# Packing a three-helix minibinder against the M95 face of RPA3

The target is replication factor A protein 3 from a bdelloid rotifer, a small subunit of the complex that coats single-stranded DNA. The site poses a mixed chemical problem. A helix offers a greasy strip of methionine, alanine, leucine and phenylalanine, which calls for close packing by nonpolar side chains. Along its edge runs a loop with exposed backbone and an acidic residue, and beyond that lie a glutamine, a glutamate and an arginine, all of which need polar partners. A binder must fill the strip without burying an unmatched charge at the rim.

Structures and outcomes alike are computed, not measured: each shift in binding reflects how a structure prediction model rated that variant's interface.

Target sequence: MTHHYRINGSMIQQFSGKPVSIIGTVSKVHPSGNVLDLETSDQQHIVVRSSDHIVDVSPGNIIEVLGEVDNRNQIACDTIVTFESEQTANFDMDMYNQAVMLFQHYPQDYLVNL

Starting binder sequence: SIKEEVAEIFKELVAGEDPKELIEKNGELLKDSSMSKFFEDFSALAKNEEDLKQVLKIMYIIVKTQ

Backbone model:
């Protein structure tokens, strides 16, 4: 069982080599189909790489990426989580980012195991 | 479980229930969990009713992917 540290773009370098969860808005799906550009909750732009072809994801979608931070500060993606429209309707990404920053004051592995 | 409780609260929010009442109810239900303190601190950041709706939405997203 692997817990994922819930982080934003500014925290990526601190979590090099660690399993992370990042929510953001897809800005581009690369033609290869296994790479995404994602705008994080703190408005940084990151690259997400999957070994598998990424399906059912389009620019403008809000997604959660579960993966590991690599040595280039990109995310080696294990899982992409999509959301129902009700979950992301009028979603306040800035407020989500505040939750992410607050979340760092709690044992995240404890919350993941609920 | 806490996931099931938060999921039910989210369903009530989508159905149009008052987010202020849902926040108060959720605090009661989460009283003995690690999420109780986080939820209390996070909901305190809300400035208005729309922020409270976002708190509930974000809480659901956070617990769903566990």
């Amino acid at each position: 069982m692997t817990h994922h540290y819930r982080i934003n773009g500014s925290m990526i370098q601190q979590f090099s080599g660690k399993p992370v969860s990042i929510i953001g808005t897809v800005s581009k799906v690369h033609p290869s189909g296994n790479v995404l550009d994602l705008e994080t909750s703190d408005q940084q732009h990151i690259v997400v790489r999957s070994s598998d072809h990424i399906v059912d994801v389009s620019p403008g979608n809000i997604i959660e990426v579960l993966g590991e931070v690599d040595n280039r500060n990109q995310i080696a993606c294990d899982t992409i989580v999509t959301f129902e429209s009700e979950q992301t309707a009028n979603f306040d990404m800035d407020m989500y980012n505040q939750a992410v920053m607050l979340f760092q004051h709690y044992p995240q592995d404890y919350l993941v195991n609920l | 479980s806490i996931k099931e409780e938060v999921a039910e609260i989210f369903k009530e929010l989508v159905a149009g229930e008052d987010p202020k009442e849902l926040i108060e109810k959720n605090g009661e239900l989460l009283k003995d969990s690690s999420m109780s303190k986080f939820f209390e601190d996070f909901s305190a950041l809300a400035k208005n009713e729309e922020d409270l709706k976002q708190v509930l939405k974000i809480m659901y997203i956070i617990v769903k992917t566990q």

The starting binder was the first template. Its helix 3 laid F38 and F42 on the target's M95, A99, L102 and F103, with D41 hydrogen-bonded to the target's Y106. Its helix 4 ran along the target's 89–92 loop, where Q54 and K57 bonded to exposed backbone and I58 and I61 packed on F91. Helix 1 added lighter contacts with the target's E86, Q87 and L114.

## The greasy strip and the helix 4 ridge

The first step paired two mutations, F to L at position 38 and K to P at position 57. According to the prediction, the pair made the binder far worse at holding the target. In the template, F38 on helix 3 packed on the target's A99, L102, F103 and Y106, while K57 on helix 4 packed on Q87 and F91 and bonded to the backbone of A89. The model found no reliable placement for the variant, so there were no new contacts to compare. Proline tends to break helices, which may have contributed, but the pair cannot be separated. The template stayed as it was.

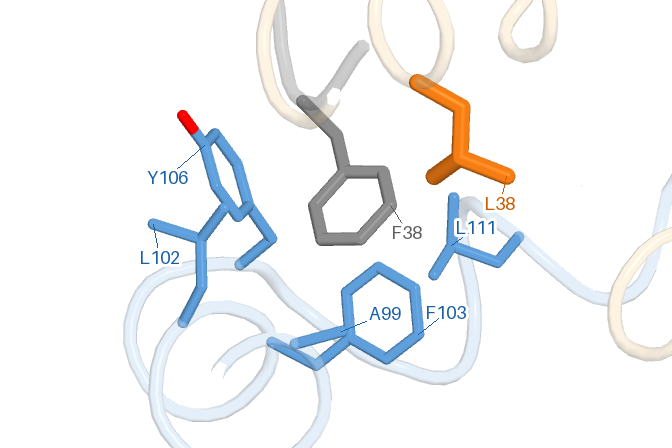
Close-up of F38L, with the old side chain in gray, the new one in orange and the target's A99, L102, F103, Y106 and L111 in blue. Here and below, any dashes link polar atoms that lie close in one sampled model; the text goes by what most predictions agree on, which may be fewer bonds.

The next step changed I to P at position 61, on helix 4. The variant's engagement with the target likely faded, and by a wide margin. I61 had packed on the target's F83 and F91. With proline there, the predicted pose was again too uncertain to read. A proline within a helix probably disturbs the very segment that carries these contacts. The mutation was not kept.

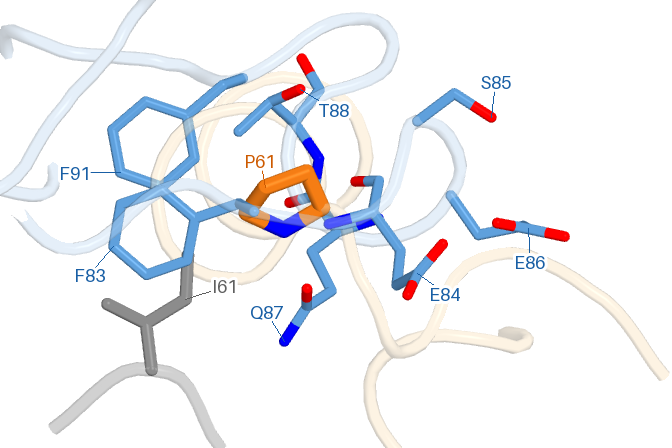
Close-up of I61P, laid onto the template's pose, with the target's F83 to T88 and F91.

V to R at position 14 and F to W at position 42 came together. All told, the double variant was predicted to bind the target much more weakly. On helix 1, R14 kept V14's packing on the target's E86 and added a salt bridge to it, though neighboring F10 lost its own contact with E86. On helix 3, F42 had packed on M95 and A99; W42 reached A99 and L102 but let go of M95. The larger indole may fit this spot poorly, and the new salt bridge did not make up the difference. The template was unchanged.

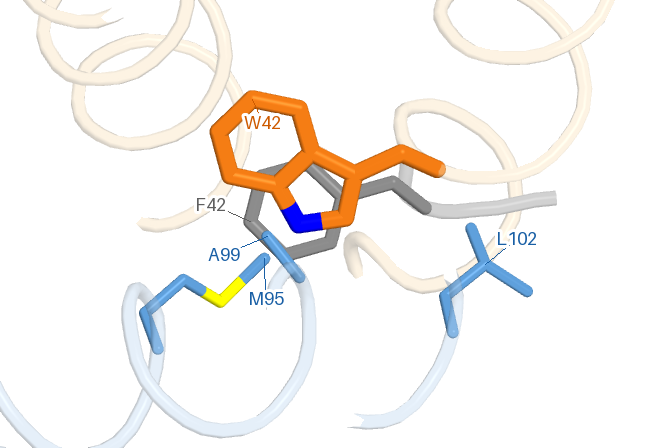
Close-up of F42W, with the target's M95, A99 and L102.

Another pair followed on helix 4: D to Y at position 51 and I to L at position 58. The predicted affinity trailed that of the template by a large margin. D51 had packed on the target's M95 while sitting close to D92, a residue of like charge. I58 had packed on F91, M95 and Y96. The tyrosine removed the like-charge pair, yet the variant had no dependable pose, so the contacts cannot say which mutation did the harm. Neither was carried forward.

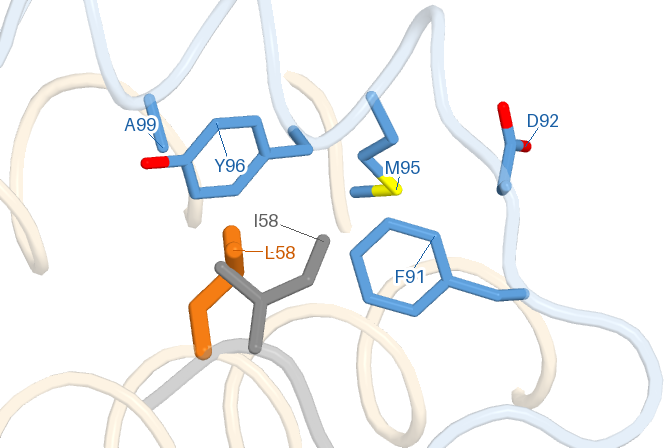
Close-up of I58L, laid onto the template's pose, with the target's F91, D92, M95, Y96 and A99.

## The polar rim, from Y106 to the 89–92 loop

This step joined D to E at position 41 and K to Q at position 57. Set against the template on predicted binding, the advantage went to the variant, and it was large. E41, on helix 3, kept both of D41's contacts: packing on the target's L102 and a hydrogen bond to Y106. Q57 kept its packing on F91 and bonded to the backbone of both Q87 and A89, where K57 had reached only A89. Elsewhere, Y60 gained a hydrogen bond to Q87, I62 packed on Y96, V63 packed on L114, and D51 no longer sat close to D92. An uncharged amide suits exposed backbone well, but the credit belongs to the pair. Both mutations entered the new template.

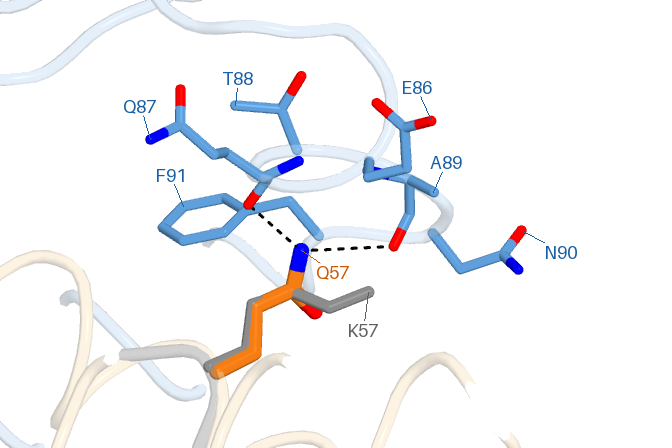
Close-up of K57Q, with the target's E86, Q87, T88, A89, N90 and F91.

V to L at position 55 and K to R at position 64, both on helix 4, were tried next. According to the prediction, they made the binder far worse at holding the target. This happened despite new contacts: L55 packed on the target's M95, which V55 had hardly met, and R64 bonded to the backbone of T82 and packed on F83. In exchange, F38 lost A99, Q57 lost its bond to the backbone of A89, and S34 lost one to the backbone of Y110. The bulkier side chains may have been accommodated at the expense of better contacts. The template stood.

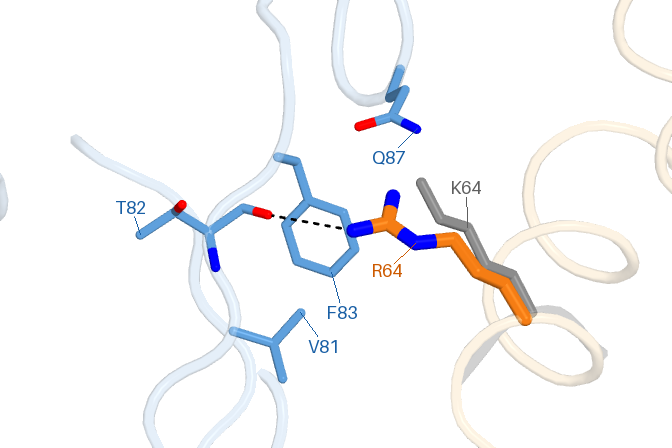
Close-up of K64R, with the target's V81, T82, F83 and Q87.

Two small changes of side-chain length came next, D to E at position 51 and Q to N at position 54. The variant's engagement with the target likely faded, again by a lot. E51 still packed on the target's M95. Q54 had bonded to the backbone of N90 and D92 and packed on D92 and M95; N54 bonded to D92 itself and lost M95. The shorter amide probably reached less of the loop, but its share of the loss is unknown here. Neither mutation was kept.

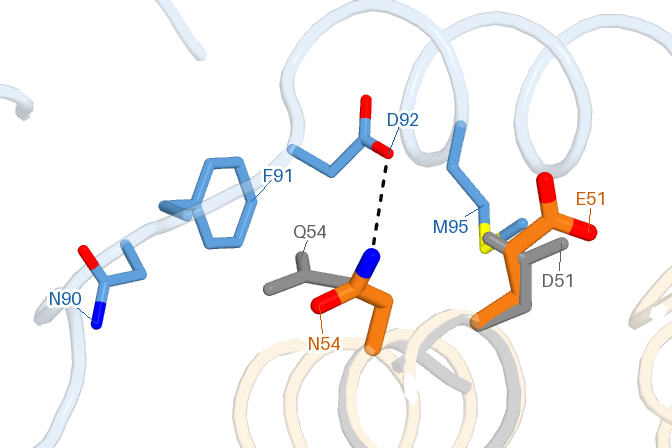
Close-up of D51E and Q54N, with the target's N90, F91, D92 and M95.

## Around M95, from helix 3 to helix 4

F to L at position 42 was combined with K to R at position 53. All told, the variant was predicted to bind the target more weakly, a plain loss rather than a drastic one. L42 packed on the target's A99 and L102 but lost M95, as W42 had. On helix 4, R53 bonded to the backbone of A89 and N90, where K53 had made no lasting contact. Leucine lacks the aromatic ring that had covered M95, a likely reason for the loss. The template remained.

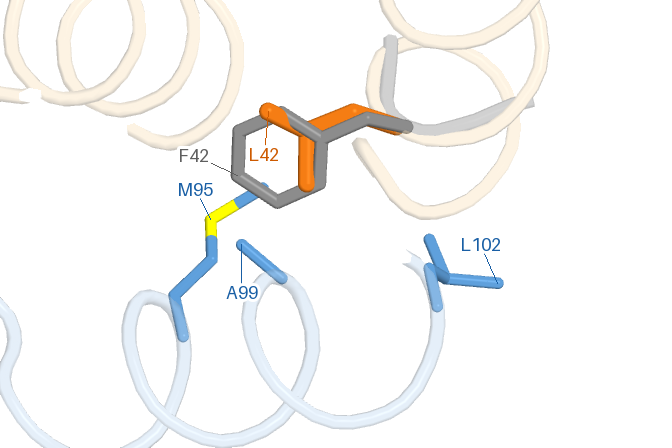
Close-up of F42L, with the target's M95, A99 and L102.

Q to E at position 57 and I to L at position 61 made up the following step. The predicted affinity trailed the template's by a large margin. E57 lost both backbone bonds and its packing on the target's F91, leaving only a slight touch on Q87. L61 did reach I23, F83 and F91, though it gave up Q87. The nearby E86 and D92 make this an unfriendly place for a negative charge, which may explain the retreat of E57. The pair was dropped.

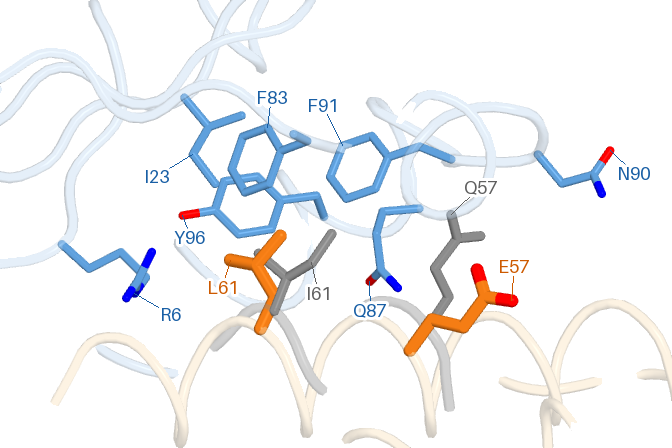
Close-up of Q57E and I61L, with the target's R6, I23, F83, Q87, N90, F91 and Y96.

D to E at position 51 was then tested alone. In predicted binding against the template, the advantage lay with the template, and it was large. E51 packed on the target's M95 just as D51 had, so the contacts do not explain the drop. The result does show that this mutation was enough by itself to spoil the earlier pairing with Q54N. D51 stayed.

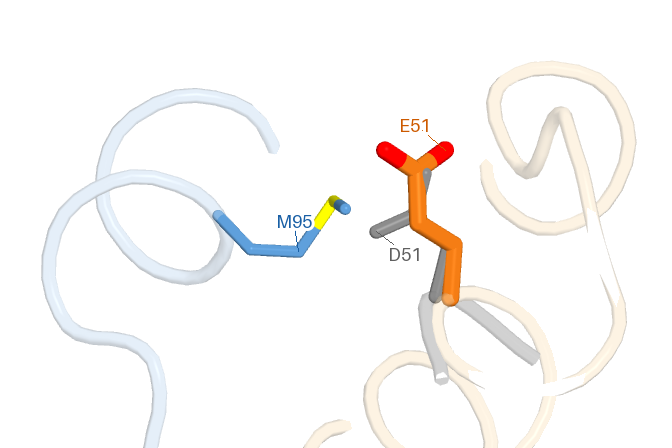
Close-up of D51E, with the target's M95.

F to L at position 42 also returned alone. According to the prediction, it made the binder far worse at holding the target. L42 kept the target's A99 but lost M95, and I62 lost F103. The loss was heavier than when K53R came along, so the arginine's bonds to the loop backbone may have repaid part of the cost. The template kept F42.

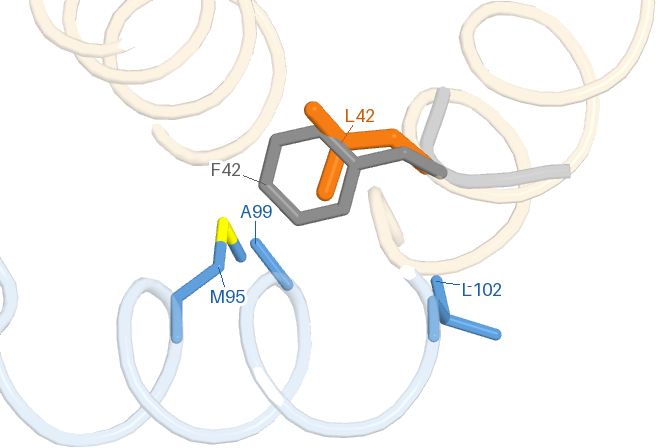
Close-up of F42L, with the target's M95, A99 and L102.

## Helix 1 and the rim once more

V to A at position 6 fell on helix 1, away from the interface. The variant's engagement with the target likely intensified, a plain gain. Neither V6 nor A6 made a steady contact with the target. The differences lay elsewhere: M35 packed on the target's F103 and Q66 bonded to R6, while T65 lost a bond to E64. The contacts do not show how a smaller side chain at position 6 would bring this about. A6 joined E41 and Q57 in the template.

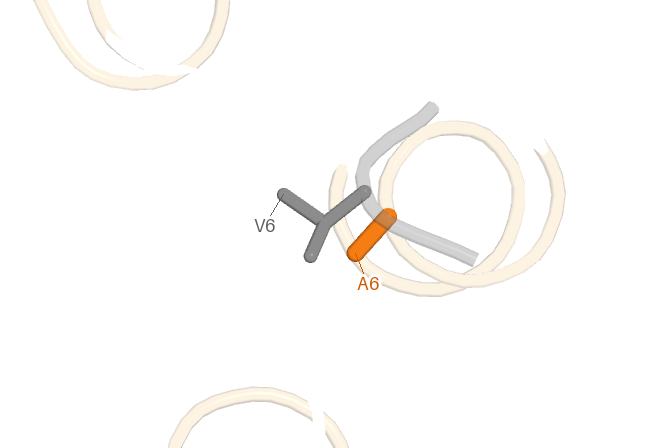
Close-up of V6A, where no target residue is close enough to be drawn.

Q to K at position 57 restored the original lysine in this new setting. All told, the variant was predicted to bind the target about as well as the template. K57 kept the bond to the backbone of the target's A89 but lost the one to Q87 and the packing on F91. Around it, V14 gained E86 and Q54 gained F91, while Q54 lost M95, I62 lost Y96, and D51 again sat close to D92. Gains and losses seem to have balanced. Q57 was retained.

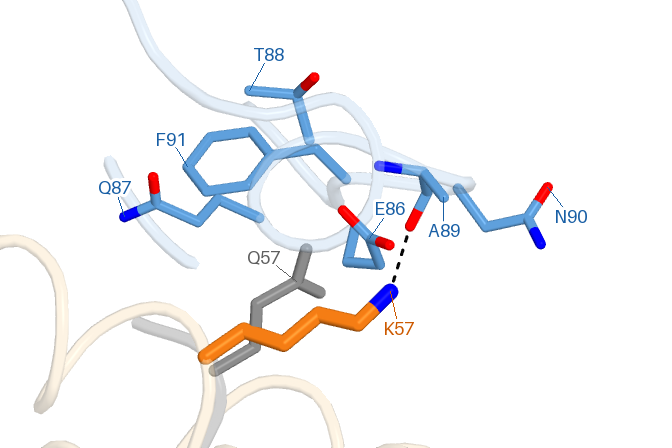
Close-up of Q57K, with the target's E86, Q87, T88, A89, N90 and F91.

On helix 3, E to D at position 41 came with F to E at position 42. The predicted affinity trailed the template's by a large margin. E41 had held the target's L102 and Y106, and F42 had covered M95 and A99. No trustworthy pose emerged for the variant. A charged side chain facing methionine and alanine is a likely culprit, though the aspartate's part cannot be ruled out. The template was unchanged.

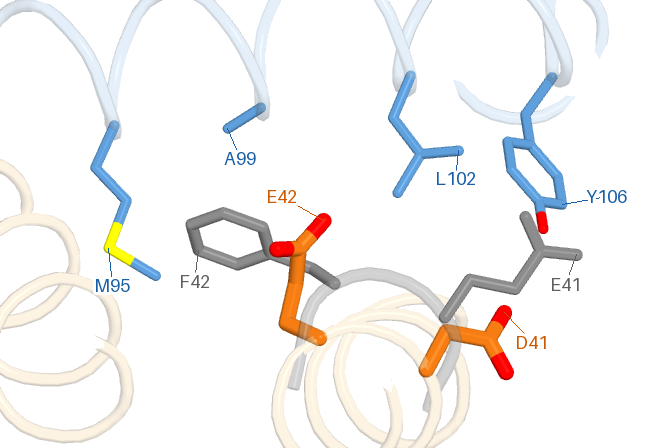
Close-up of E41D and F42E, laid onto the template's pose, with the target's M95, A99, L102 and Y106.

Q to D at position 57 and Y to R at position 60 were made together on helix 4. Weighed against the template on predicted binding, the variant was at a large disadvantage. Q57 had bonded to the backbone of the target's Q87 and A89 and packed on F91; Y60 had both packed on Q87 and bonded to it. The variant's placement was too unsure to compare. As with E57, an acid here would lie near E86 and D92, but Y60R may share the blame. Both were set aside.

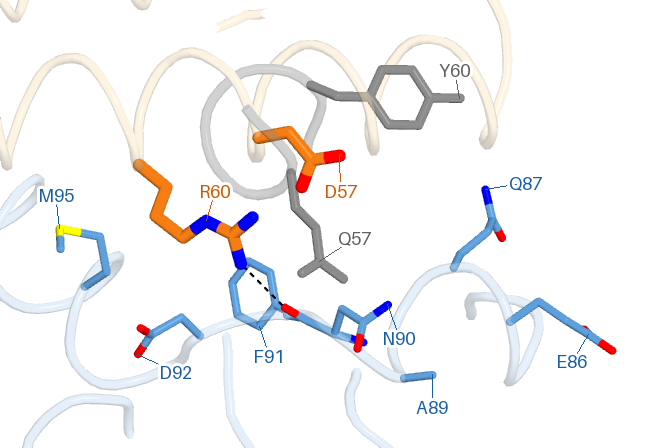
Close-up of Q57D and Y60R, with the target's E86, Q87, A89, N90, F91, D92 and M95.

## The outer edges of helices 3 and 4

K to Y at position 37 altered the outer side of helix 3. According to the prediction, it made the binder far worse at holding the target. K37 had packed on the target's Y106, and with tyrosine the model reached no firm pose. The swap trades a flexible, charged chain for a stiffer aromatic one, which may not fit beside Y106. K37 stayed.

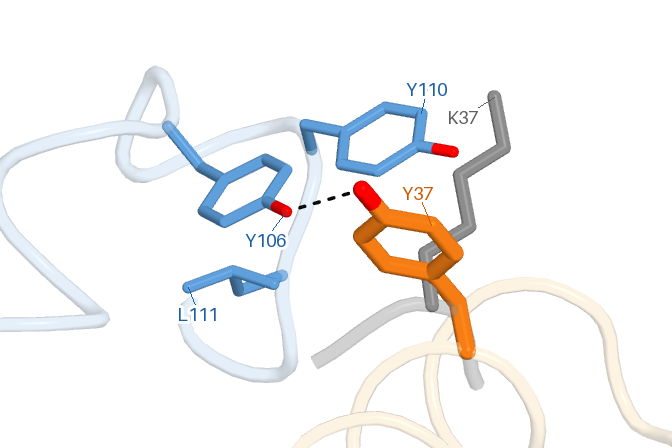
Close-up of K37Y, with the target's Y106, Y110 and L111.

V to L at position 63 enlarged a side chain near the end of helix 4. The variant's engagement with the target likely faded, a plain loss. V63 had packed on the target's L114, but L63 hardly met it. The added bulk probably suits this spot less well. V63 stayed.

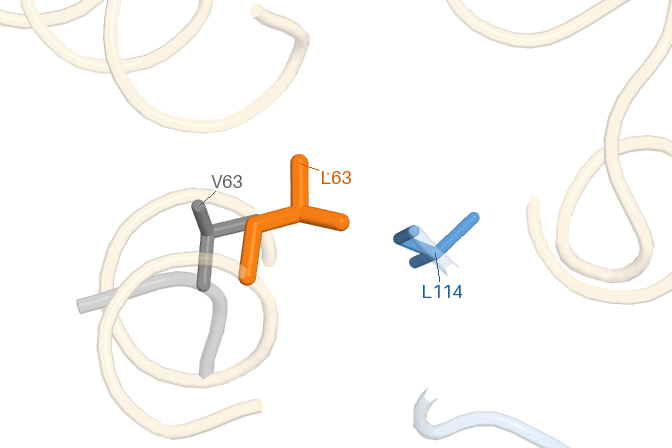
Close-up of V63L, with the target's L114.

K to M at position 64 removed a positive charge from helix 4. All told, the variant was predicted to bind the target about equally well. K64 had only grazed the target's F83 and Q87, and M64 made no lasting contact, so there was little to lose. The template kept K64.

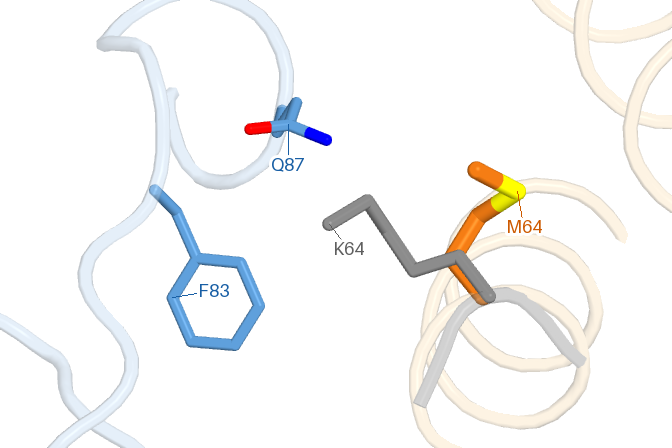
Close-up of K64M, with the target's F83 and Q87.

I to V at position 58 trimmed a side chain in the middle of helix 4. The predicted affinity trailed the template's by a large margin. I58 had packed on the target's F91, M95 and Y96, and the variant gave no pose firm enough to replace those contacts. Valine is smaller and may leave this junction underfilled. I58 stayed.

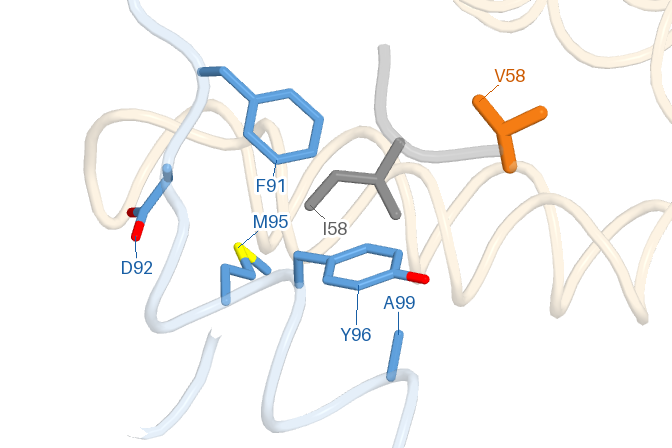
Close-up of I58V, laid onto the template's pose, with the target's F91, D92, M95, Y96 and A99.

## The best design and what this target wants

The best design carried D41E, K57Q and V6A, and was predicted to bind far more strongly than the starting binder.

Final binder sequence: SIKEEAAEIFKELVAGEDPKELIEKNGELLKDSSMSKFFEEFSALAKNEEDLKQVLQIMYIIVKTQ

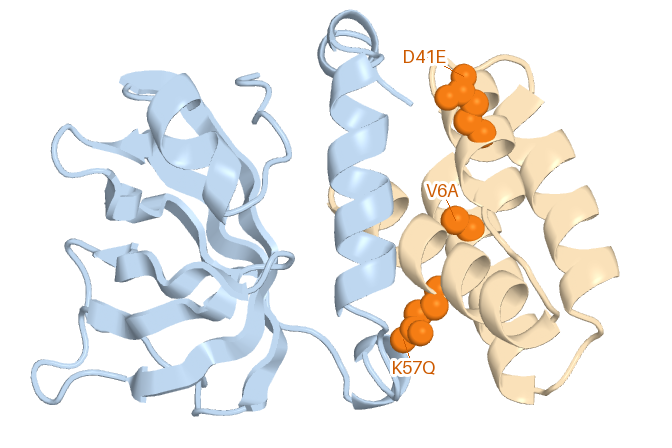
The whole final complex, with the target in pale blue, the binder in pale orange and the side chains that differ from the start as orange spheres.

The predictions favor a binder that fills the target's greasy strip with well-fitted nonpolar side chains. Position 42 wants phenylalanine over M95 and A99: leucine failed alone, and tryptophan and glutamate failed in pairs. Position 58 wants isoleucine against F91, M95 and Y96, since valine failed alone and leucine in a pair. F38 spans A99 to Y106, but its only replacement came alongside a proline, so its importance is likely rather than shown. Valine at position 63 suits L114 better than leucine.

Along the rim, the predictions favor side chains that reach the loop's exposed backbone. Position 57 accepts glutamine or lysine, while both acids tried there appeared in losing pairs. Q54 makes similar bonds, though its shortening was never tested alone. At position 41, glutamate holds L102 and Y106, but its benefit over aspartate was not isolated. K37 beside Y106 should not become tyrosine, and D51 should not be lengthened to glutamate, even though the contacts give no reason.

Proline within helix 4 is best avoided, most clearly at position 61. Position 64 matters little, at least for lysine or methionine. The gain from V6A is a reminder that a residue away from the interface can still shift the prediction, here for reasons the contacts leave open.